Biochemist: A loop tryptophan, flanked by proline and histidine, stands out on this target, the ferredoxin subunit of a non-heme iron oxygenase from Chloroflexota. The binder is an antibody Fv, numbered sequentially along each chain.

The target: MKANEFRPAQLKPGQVTRLHVDGEPVAVYNVDGVFFATHDHCTHARGPLSEGRLDGKKIICPWHDSCFDVTDGSVLCGPARKPVKTYQVTVAGEIARVE

The starting design: VH: QVQLQESGPGLVKPSETLSLTCTVSGGFGPYRSIRWGWIRQPPGKGLEWIGSISGSGSTEYNPSLKSRVTISVDTSKNQFSLKMNSMTAADTAVYYCARQGGGSEDDGTVYYTGDFAYWGQGTLVTVSS VL: QSALTQPPSVSGAPGQRVAISCTGSSANIEGLGEIHWYQQLPRTAPKLLIYGDDRDSSGVPDRFSGSQSGTSASLVITGLQPEDEADYFCQSYDNSRKVVVFGTGTKVTVL

Co-folded model of the target and the binder:
């Protein structure tokens, strides 16, 4: 399985995992059965969003509690002020690919 | 959001062991990039870092205190603890627990900031007969 | 022992500008990362005030700013207010030695 792929059955609702897209760390979120992906680094201090807490579509960074909407990368709460980059998730059978 | 609260005795006799616990609410998890720290402050003096621990149990200690300090974590109770042996009057201080940011576990990433964004209220520990 | 030296005290009248230096010794500076600043009001825990190179902390007034150049950093308070009377500490993390370093502390007095 490639670095930018995951098994949807192994990422349950409310869970977050990390993988790599072209060498960049990327967080993948299961929001009620729908998968979203953002860059793993919080725009505030580069804290790992994949280690944060997912609350609905809101990911809360573990370092300083900035939070983002995982569906579009927008900032929902500071101290972060810039959105995170988003990635596309394509599910094909038992494998999903992030690009 | 994250709240930290110190608990333990306020009075310790000389030569005895101090045991403090920090209870974390609103965000304790298996944060591989987060460390949990102990900092103390003698009355009217500056801040002294004692040590920090990751959720996996990896520790960092102030070299000047390392020989008598043990920090541990219990993730099932959302707690981390400080034990400090051989207490003396010079150890009288307010003891704080705090969450330390900026760490990573395995990809060559080091602590980028290492700051303490969330602190407990502090607990005074007096060493006296 | 602290590896970051700060002046023990600075003072200013309301509305004035004060600056607090934070200087590492040559033995301690080479492994240090970014400098962070904490405000400690009487009888309270320290509060992270400034971190990194351009962080805007929620609830921190614009009159507080930090800068870092080489072996030293500075916290500047413009438009000094009576409520700014507190102790201020700088802090860094030595990633190579995995050691936290606090500054010696500065008491700010508002005249």

Structural biologist: Every structure and outcome here comes from prediction rather than measurement. I mark binder residues VH or VL.

Biochemist: Would VL D56→M, in CDR-L2, help or hurt the interaction?

Structural biologist: The starting design has no reliable placement on the target, so the aspartate's partners are unknown. The substitution is predicted to hurt. The mutant is also unplaced, leaving no contacts to explain why.

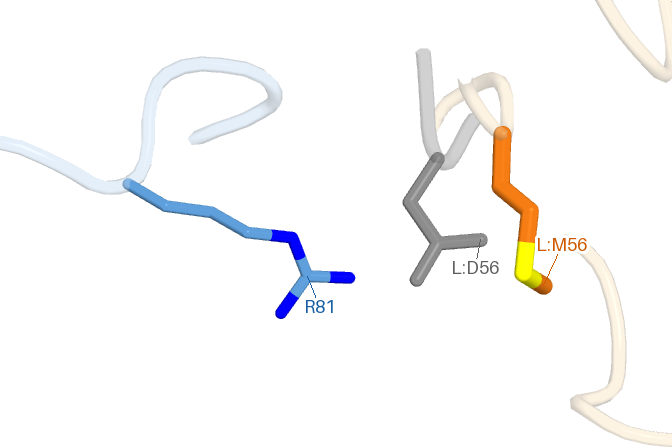
VL D56→M near target R81, with the old side chain gray, the new one orange and target residues blue. Throughout, dashed lines are the polar contacts of just the one model drawn; only those that persist from model to model count as bonds in the text.

Biochemist: Tell me plainly whether VL V99→A, in CDR-L3 and also without known partners, helps or harms.

Structural biologist: It harms predicted binding. Trimming the valine leaves the complex uncertain, and the start remains the running best.

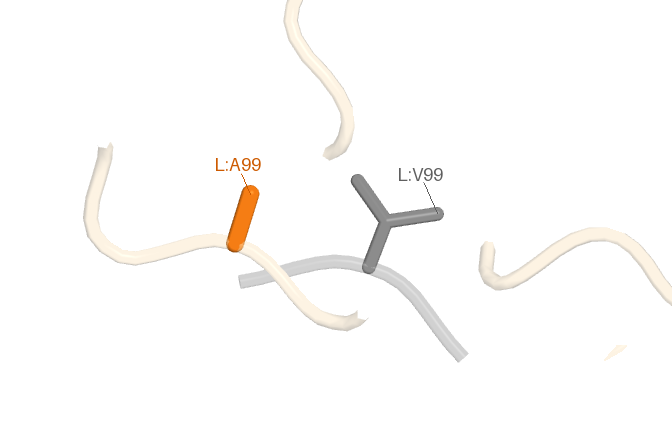
VL V99→A, with no target residue close enough to draw.

Biochemist: Consider VL Y51→K, at a framework tyrosine with no assignable contacts. Does it raise, lower or preserve binding?

Structural biologist: It lowers it, by prediction. Again there is no trustworthy pose to interpret.

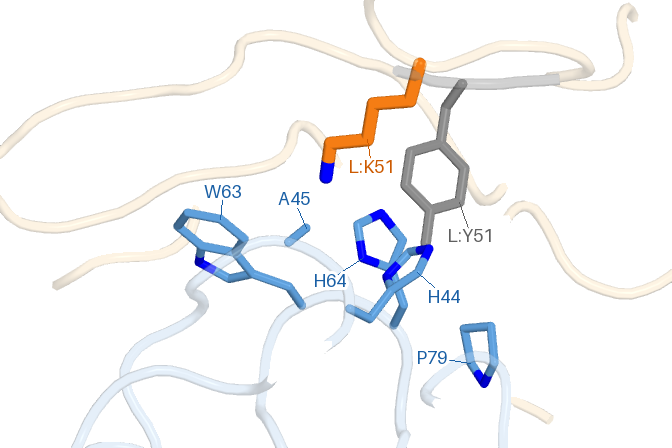
VL Y51→K near target H44, A45 and H64.

Biochemist: VH G101, in CDR-H3, has no known partners either. Is VH G101→P worth synthesizing for tighter binding?

Structural biologist: Likely yes: predicted binding improves, making this the running best. A credible pose appears, with the proline against target W63. Its ring may both stiffen the loop and give the indole a nonpolar surface to rest on.

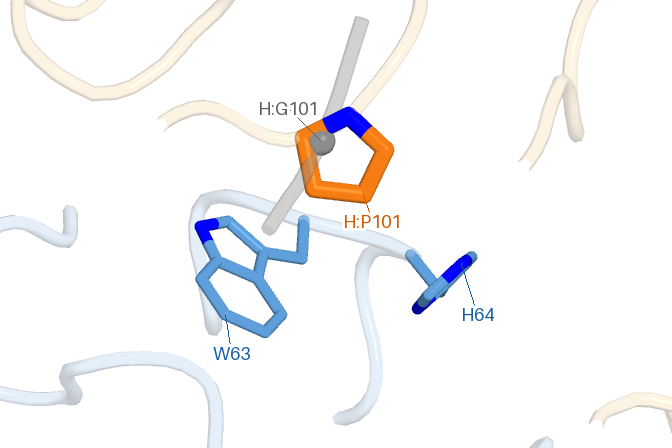
VH G101→P beside target W63 and H64.

Biochemist: On that background, VH A117 in CDR-H3 touches target H64. Is VH A117→Y likely to strengthen binding?

Structural biologist: Yes, that is the prediction, and it carries forward. The tyrosine still meets target H64, though VH F28 leaves target R53. An aromatic ring probably covers the histidine better than a methyl group can.

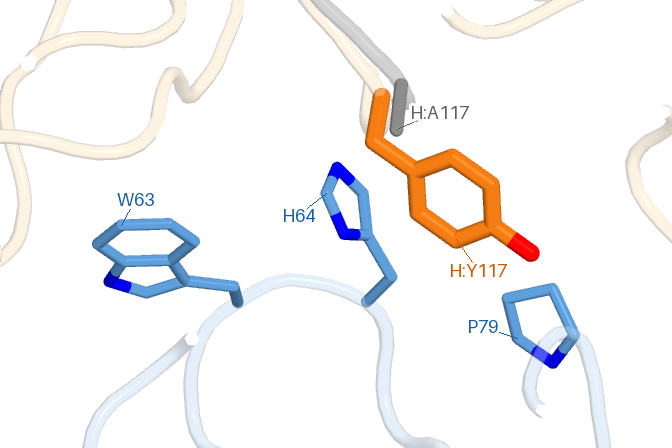
VH A117→Y beside target W63, H64 and P79.

Biochemist: Quick check on VH S104→Y, where the CDR-H3 serine lies against target W63: gain, loss or wash?

Structural biologist: A predicted gain, and the new running best. The tyrosine keeps target W63, adds packing with target R18, D40, H41, G47 and P48, and hydrogen-bonds to that aspartate. It seems to fill a recess that serine is too short to span.

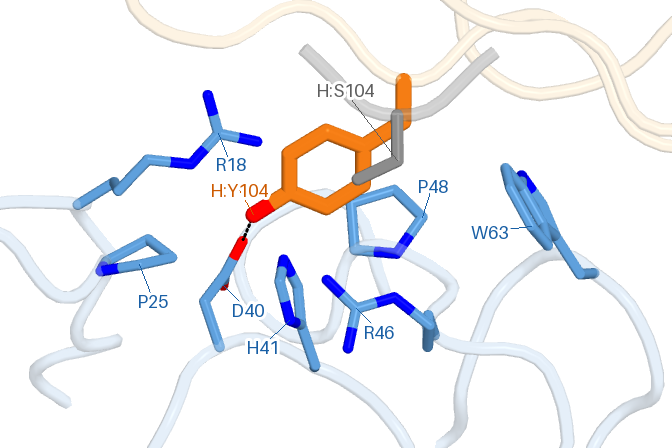
VH S104→Y among target R18, D40, H41, P48 and W63.

Biochemist: The backbone of VH E105 in CDR-H3 hydrogen-bonds to target R18, and VL Y51 now rests on target A45 and H64. Would VH E105→D/VL Y51→K help or hurt?

Structural biologist: Hurt, the prediction says. The lysine keeps the tyrosine's partners, but the aspartate has no stable contact, and VH Y104 loses target R18. Shortening the acid may shift the loop, though either substitution could be responsible.

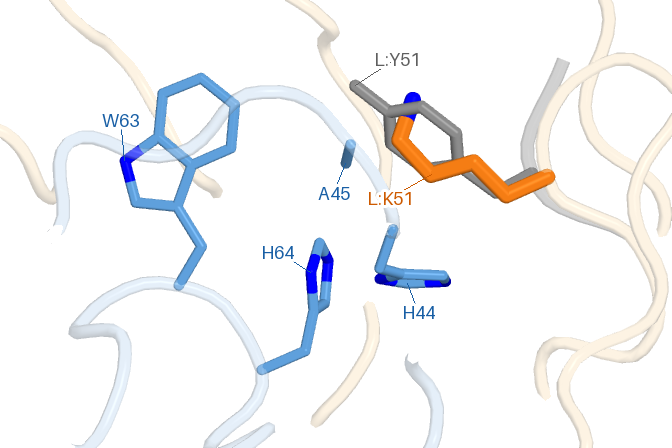
VL Y51→K beside target H44, A45, W63 and H64.

Biochemist: Does VH Y104→K help or harm, replacing the ring that spans target D40 and W63?

Structural biologist: It harms predicted binding greatly. Lysine retains only the packing with target W63 and brings its positive charge near target R46. Hydrogen bonds from VH E105 and D106 to target R18 and H20 also go. Lost packing and repulsion plausibly compound each other.

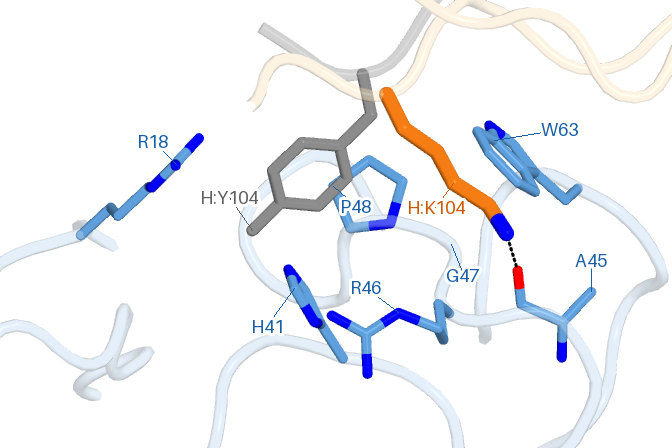
VH Y104→K near target H41, R46 and W63.

Biochemist: VH R99 in CDR-H3 forms a salt bridge with target D65 and hydrogen-bonds to the backbone of target P62 and W63. Does VH R99→H raise, lower or preserve binding?

Structural biologist: It lowers computed binding. Histidine keeps the target P62 bond and touches target W63, but the salt bridge disappears. VH S33 gains contacts with target P48 and W63, while VH Y104 loses its bond to target D40 and some packing. Histidine probably lacks the necessary reach and charge.

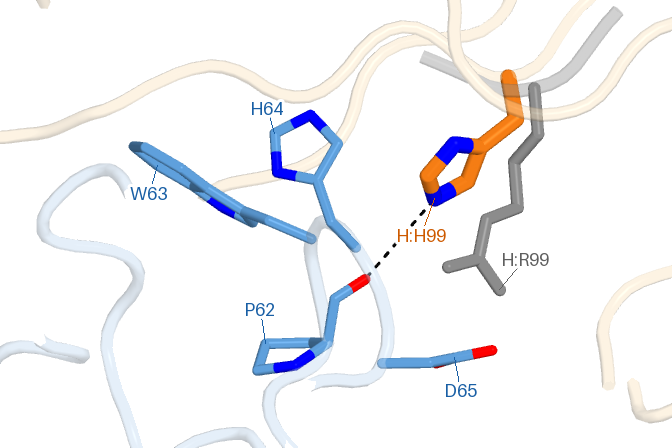
VH R99→H beside target P62, W63 and D65.

Biochemist: VH P30 in CDR-H1 makes no lasting contact. Is VH P30→V worth making?

Structural biologist: Probably not; predicted binding looks unchanged, so proline stays. Valine finds no steady partner either. Elsewhere, VL E34 gains a salt bridge to target R46, and VH Y104 loses target R18.

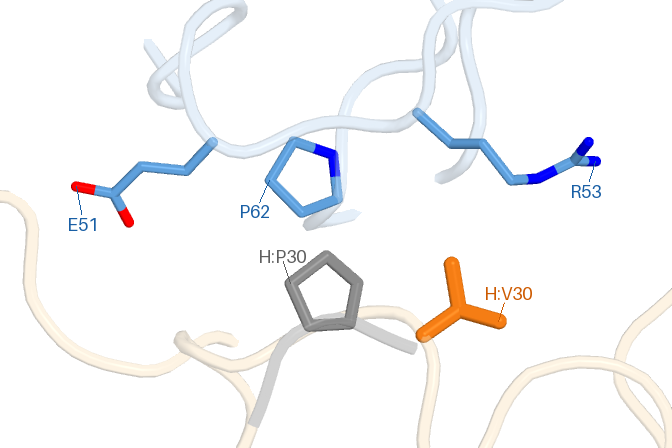
VH P30→V with target E51, R53 and P62.

Biochemist: Is VH Y104→H likely to strengthen binding, with another ring where tyrosine bonds to target D40?

Structural biologist: No, it is expected to weaken it. Histidine touches target W63 and hydrogen-bonds to the backbone of target R46, but the wider packing goes, along with the bonds to target D40, R18 and H20. The smaller ring seems only a partial substitute, though less costly than lysine.

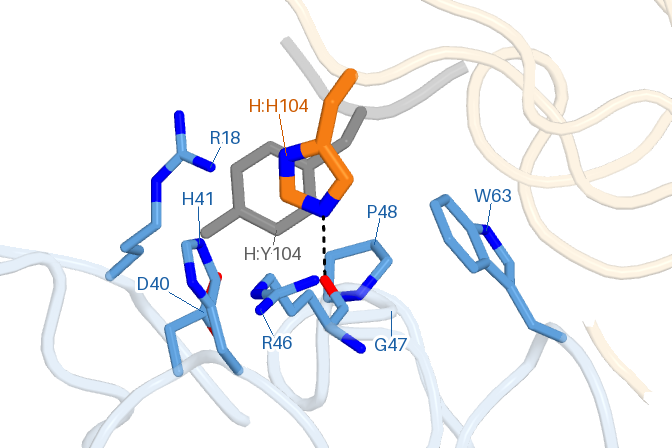
VH Y104→H among target D40, R46 and W63.

Biochemist: VH D107 in CDR-H3 only grazes target H20. VH D107→Y: gain, loss or wash?

Structural biologist: A predicted wash, so it is not kept. Tyrosine settles against target H20, VH Y111 reaches target H41, and VL E34 pairs with target R46. However, VH Y104 loses target H41 and G47, and VH E105 its bond to target R18. These changes may cancel.

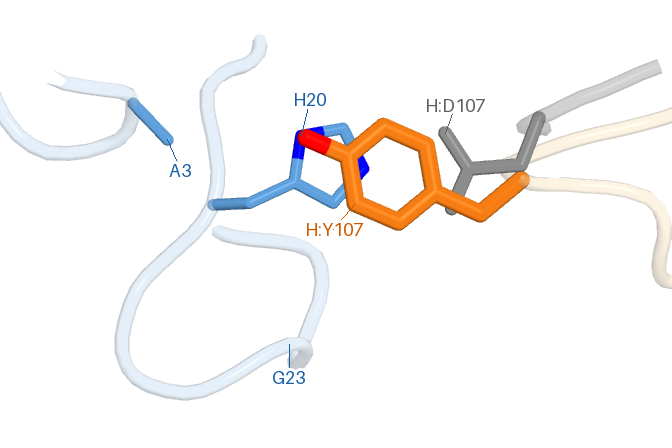
VH D107→Y near target A3, H20 and G23.

Biochemist: VH Y111 in CDR-H3 brushes target R46 and W63, while VL S57 in CDR-L2 skims target H44 and P79. Would VH Y111→W/VL S57→D help or hurt?

Structural biologist: The pair is modelled to hurt. Tryptophan makes only glancing contact with target A45 and R46, and aspartate gains a backbone hydrogen bond with target R81. That neither explains the decline nor singles out one substitution.

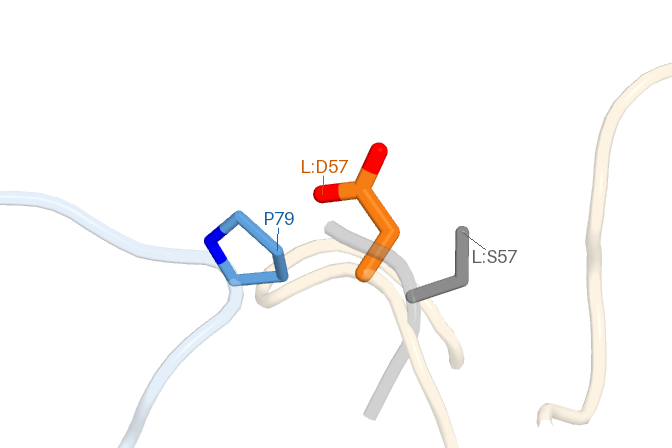
VL S57→D near target P79.

Biochemist: Plainly, does VH Y104→L help or harm, given the tyrosine's spread across target D40, H41, P48 and W63?

Structural biologist: It harms severely, by prediction. Leucine holds no consistent contact, VH R99 loses its salt bridge to target D65, and VH E105 its bond to target R18. Hydrophobicity alone apparently cannot replace a long, flat ring with a polar tip.

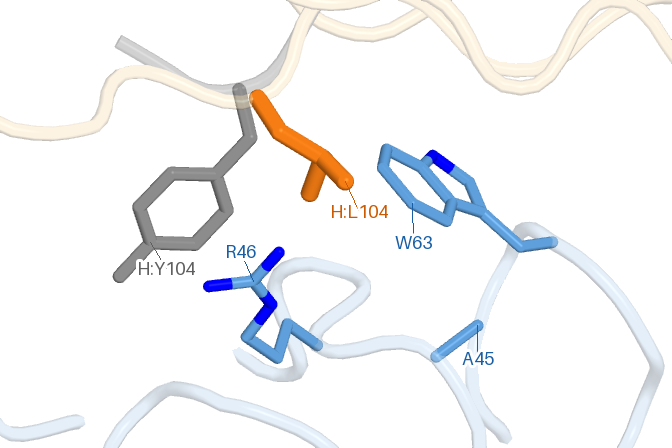
VH Y104→L near target A45, R46 and W63, with the old binder laid onto the new pose.

Biochemist: Consider VH R99→W, replacing the arginine that links target D65 and the neighbouring backbone. Is binding raised, lowered or preserved?

Structural biologist: Predicted binding is sharply lowered. Of the arginine's bonds, only that to target P62 survives. VH Y111, VH Y117 and VL Y51 gain contacts, while VH Y104 loses target G47 and VL S58 loses target P79. As with histidine, the missing charge probably matters, and the bulk may add strain.

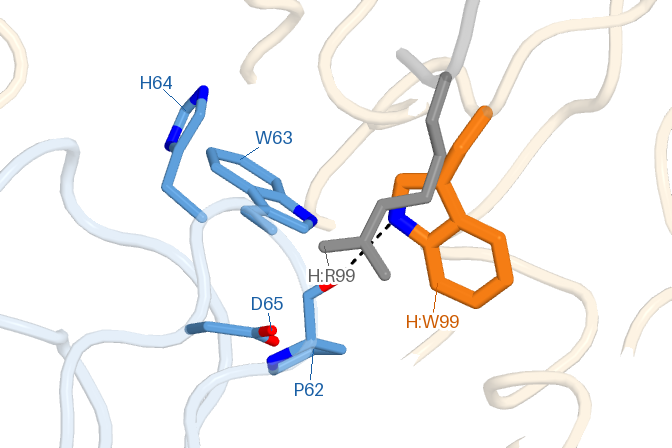
VH R99→W beside target P62, W63, H64 and D65.

Biochemist: In the running best, VH Y117 lies against target H64 and P79. Is VH Y117→E worth synthesizing?

Structural biologist: No, it is predicted to bind far worse, and the complex no longer has a reliable pose. Perhaps a carboxylate is too costly to strip of water against those rings.

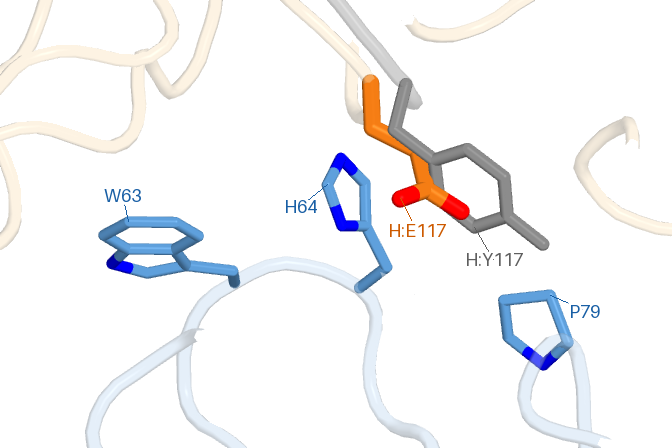
VH Y117→E near target W63, H64 and P79.

Biochemist: Is VH Y117→L, at that same contact with target H64 and P79, likely to strengthen binding?

Structural biologist: No, modelled binding weakens. Leucine keeps target H64 but misses target P79. With alanine and glutamate also behind tyrosine, a broad aromatic face seems preferred.

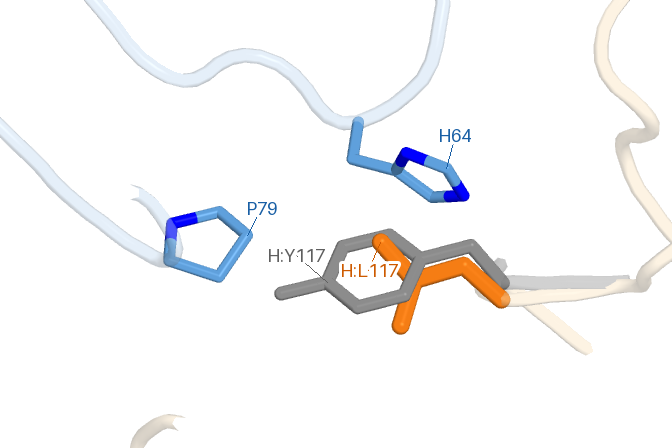
VH Y117→L beside target H64 and P79.

Biochemist: VH G103 in CDR-H3 just reaches target W63, and VL E30 in CDR-L1 has no regular partner. VH G103→F/VL E30→G: gain, loss or wash?

Structural biologist: A computed gain, and both are kept. Neither new residue contacts the target steadily; VH Y111 gains target H41, and VL Y51 loses target H64. An indirect effect on loop shape is possible, but the contacts give no clear explanation, and neither substitution can take the credit alone.

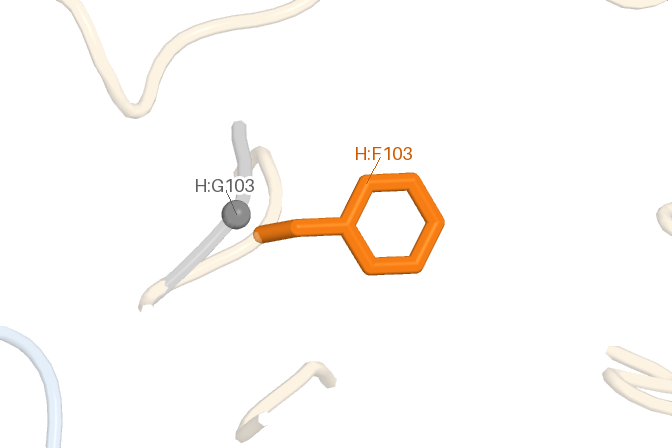
VH G103→F, with no target residue near enough to show.

Biochemist: Which design comes out best overall?

Structural biologist: That one, carrying VH G101→P/G103→F/S104→Y/A117→Y and VL E30→G. Its predicted binding is far better than the start's, with moderate confidence in the interface.

Its sequence: VH: QVQLQESGPGLVKPSETLSLTCTVSGGFGPYRSIRWGWIRQPPGKGLEWIGSISGSGSTEYNPSLKSRVTISVDTSKNQFSLKMNSMTAADTAVYYCARQPGFYEDDGTVYYTGDFYYWGQGTLVTVSS VL: QSALTQPPSVSGAPGQRVAISCTGSSANIGGLGEIHWYQQLPRTAPKLLIYGDDRDSSGVPDRFSGSQSGTSASLVITGLQPEDEADYFCQSYDNSRKVVVFGTGTKVTVL

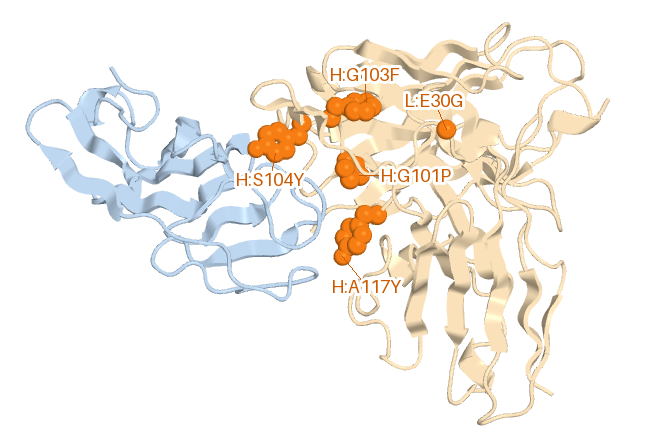
The whole final complex, with the target pale blue, the binder pale orange and side chains that differ from the start as orange spheres.

Biochemist: So what does this target want from a binder?

Structural biologist: The predictions favor a CDR-H3 built around target W63 and H64. That means proline at VH 101 against the tryptophan, tyrosine at VH 104 reaching from it to target D40, and tyrosine at VH 117 covering the histidine. At VH 99 they favor arginine, long and charged enough to engage both the loop backbone and target D65.

Around that core, the model places VH Y31, S33 and I34 along target E51 to R53, P62 and W63. VH D115 bonds to target H64, VH Y118 to target D65, and VL Y51 rests on target H44 and A45. Acids at VH 106 and VL 54 pair with target R18 and R81, respectively. Most of these supporting roles are inferred from contacts alone.

The predictions argue against a smaller ring, an aliphatic chain or a positive charge at VH 104, against histidine or tryptophan at VH 99, and against leucine or especially glutamate at VH 117. Extra contacts at the rim appear to offer little when the core loosens in exchange.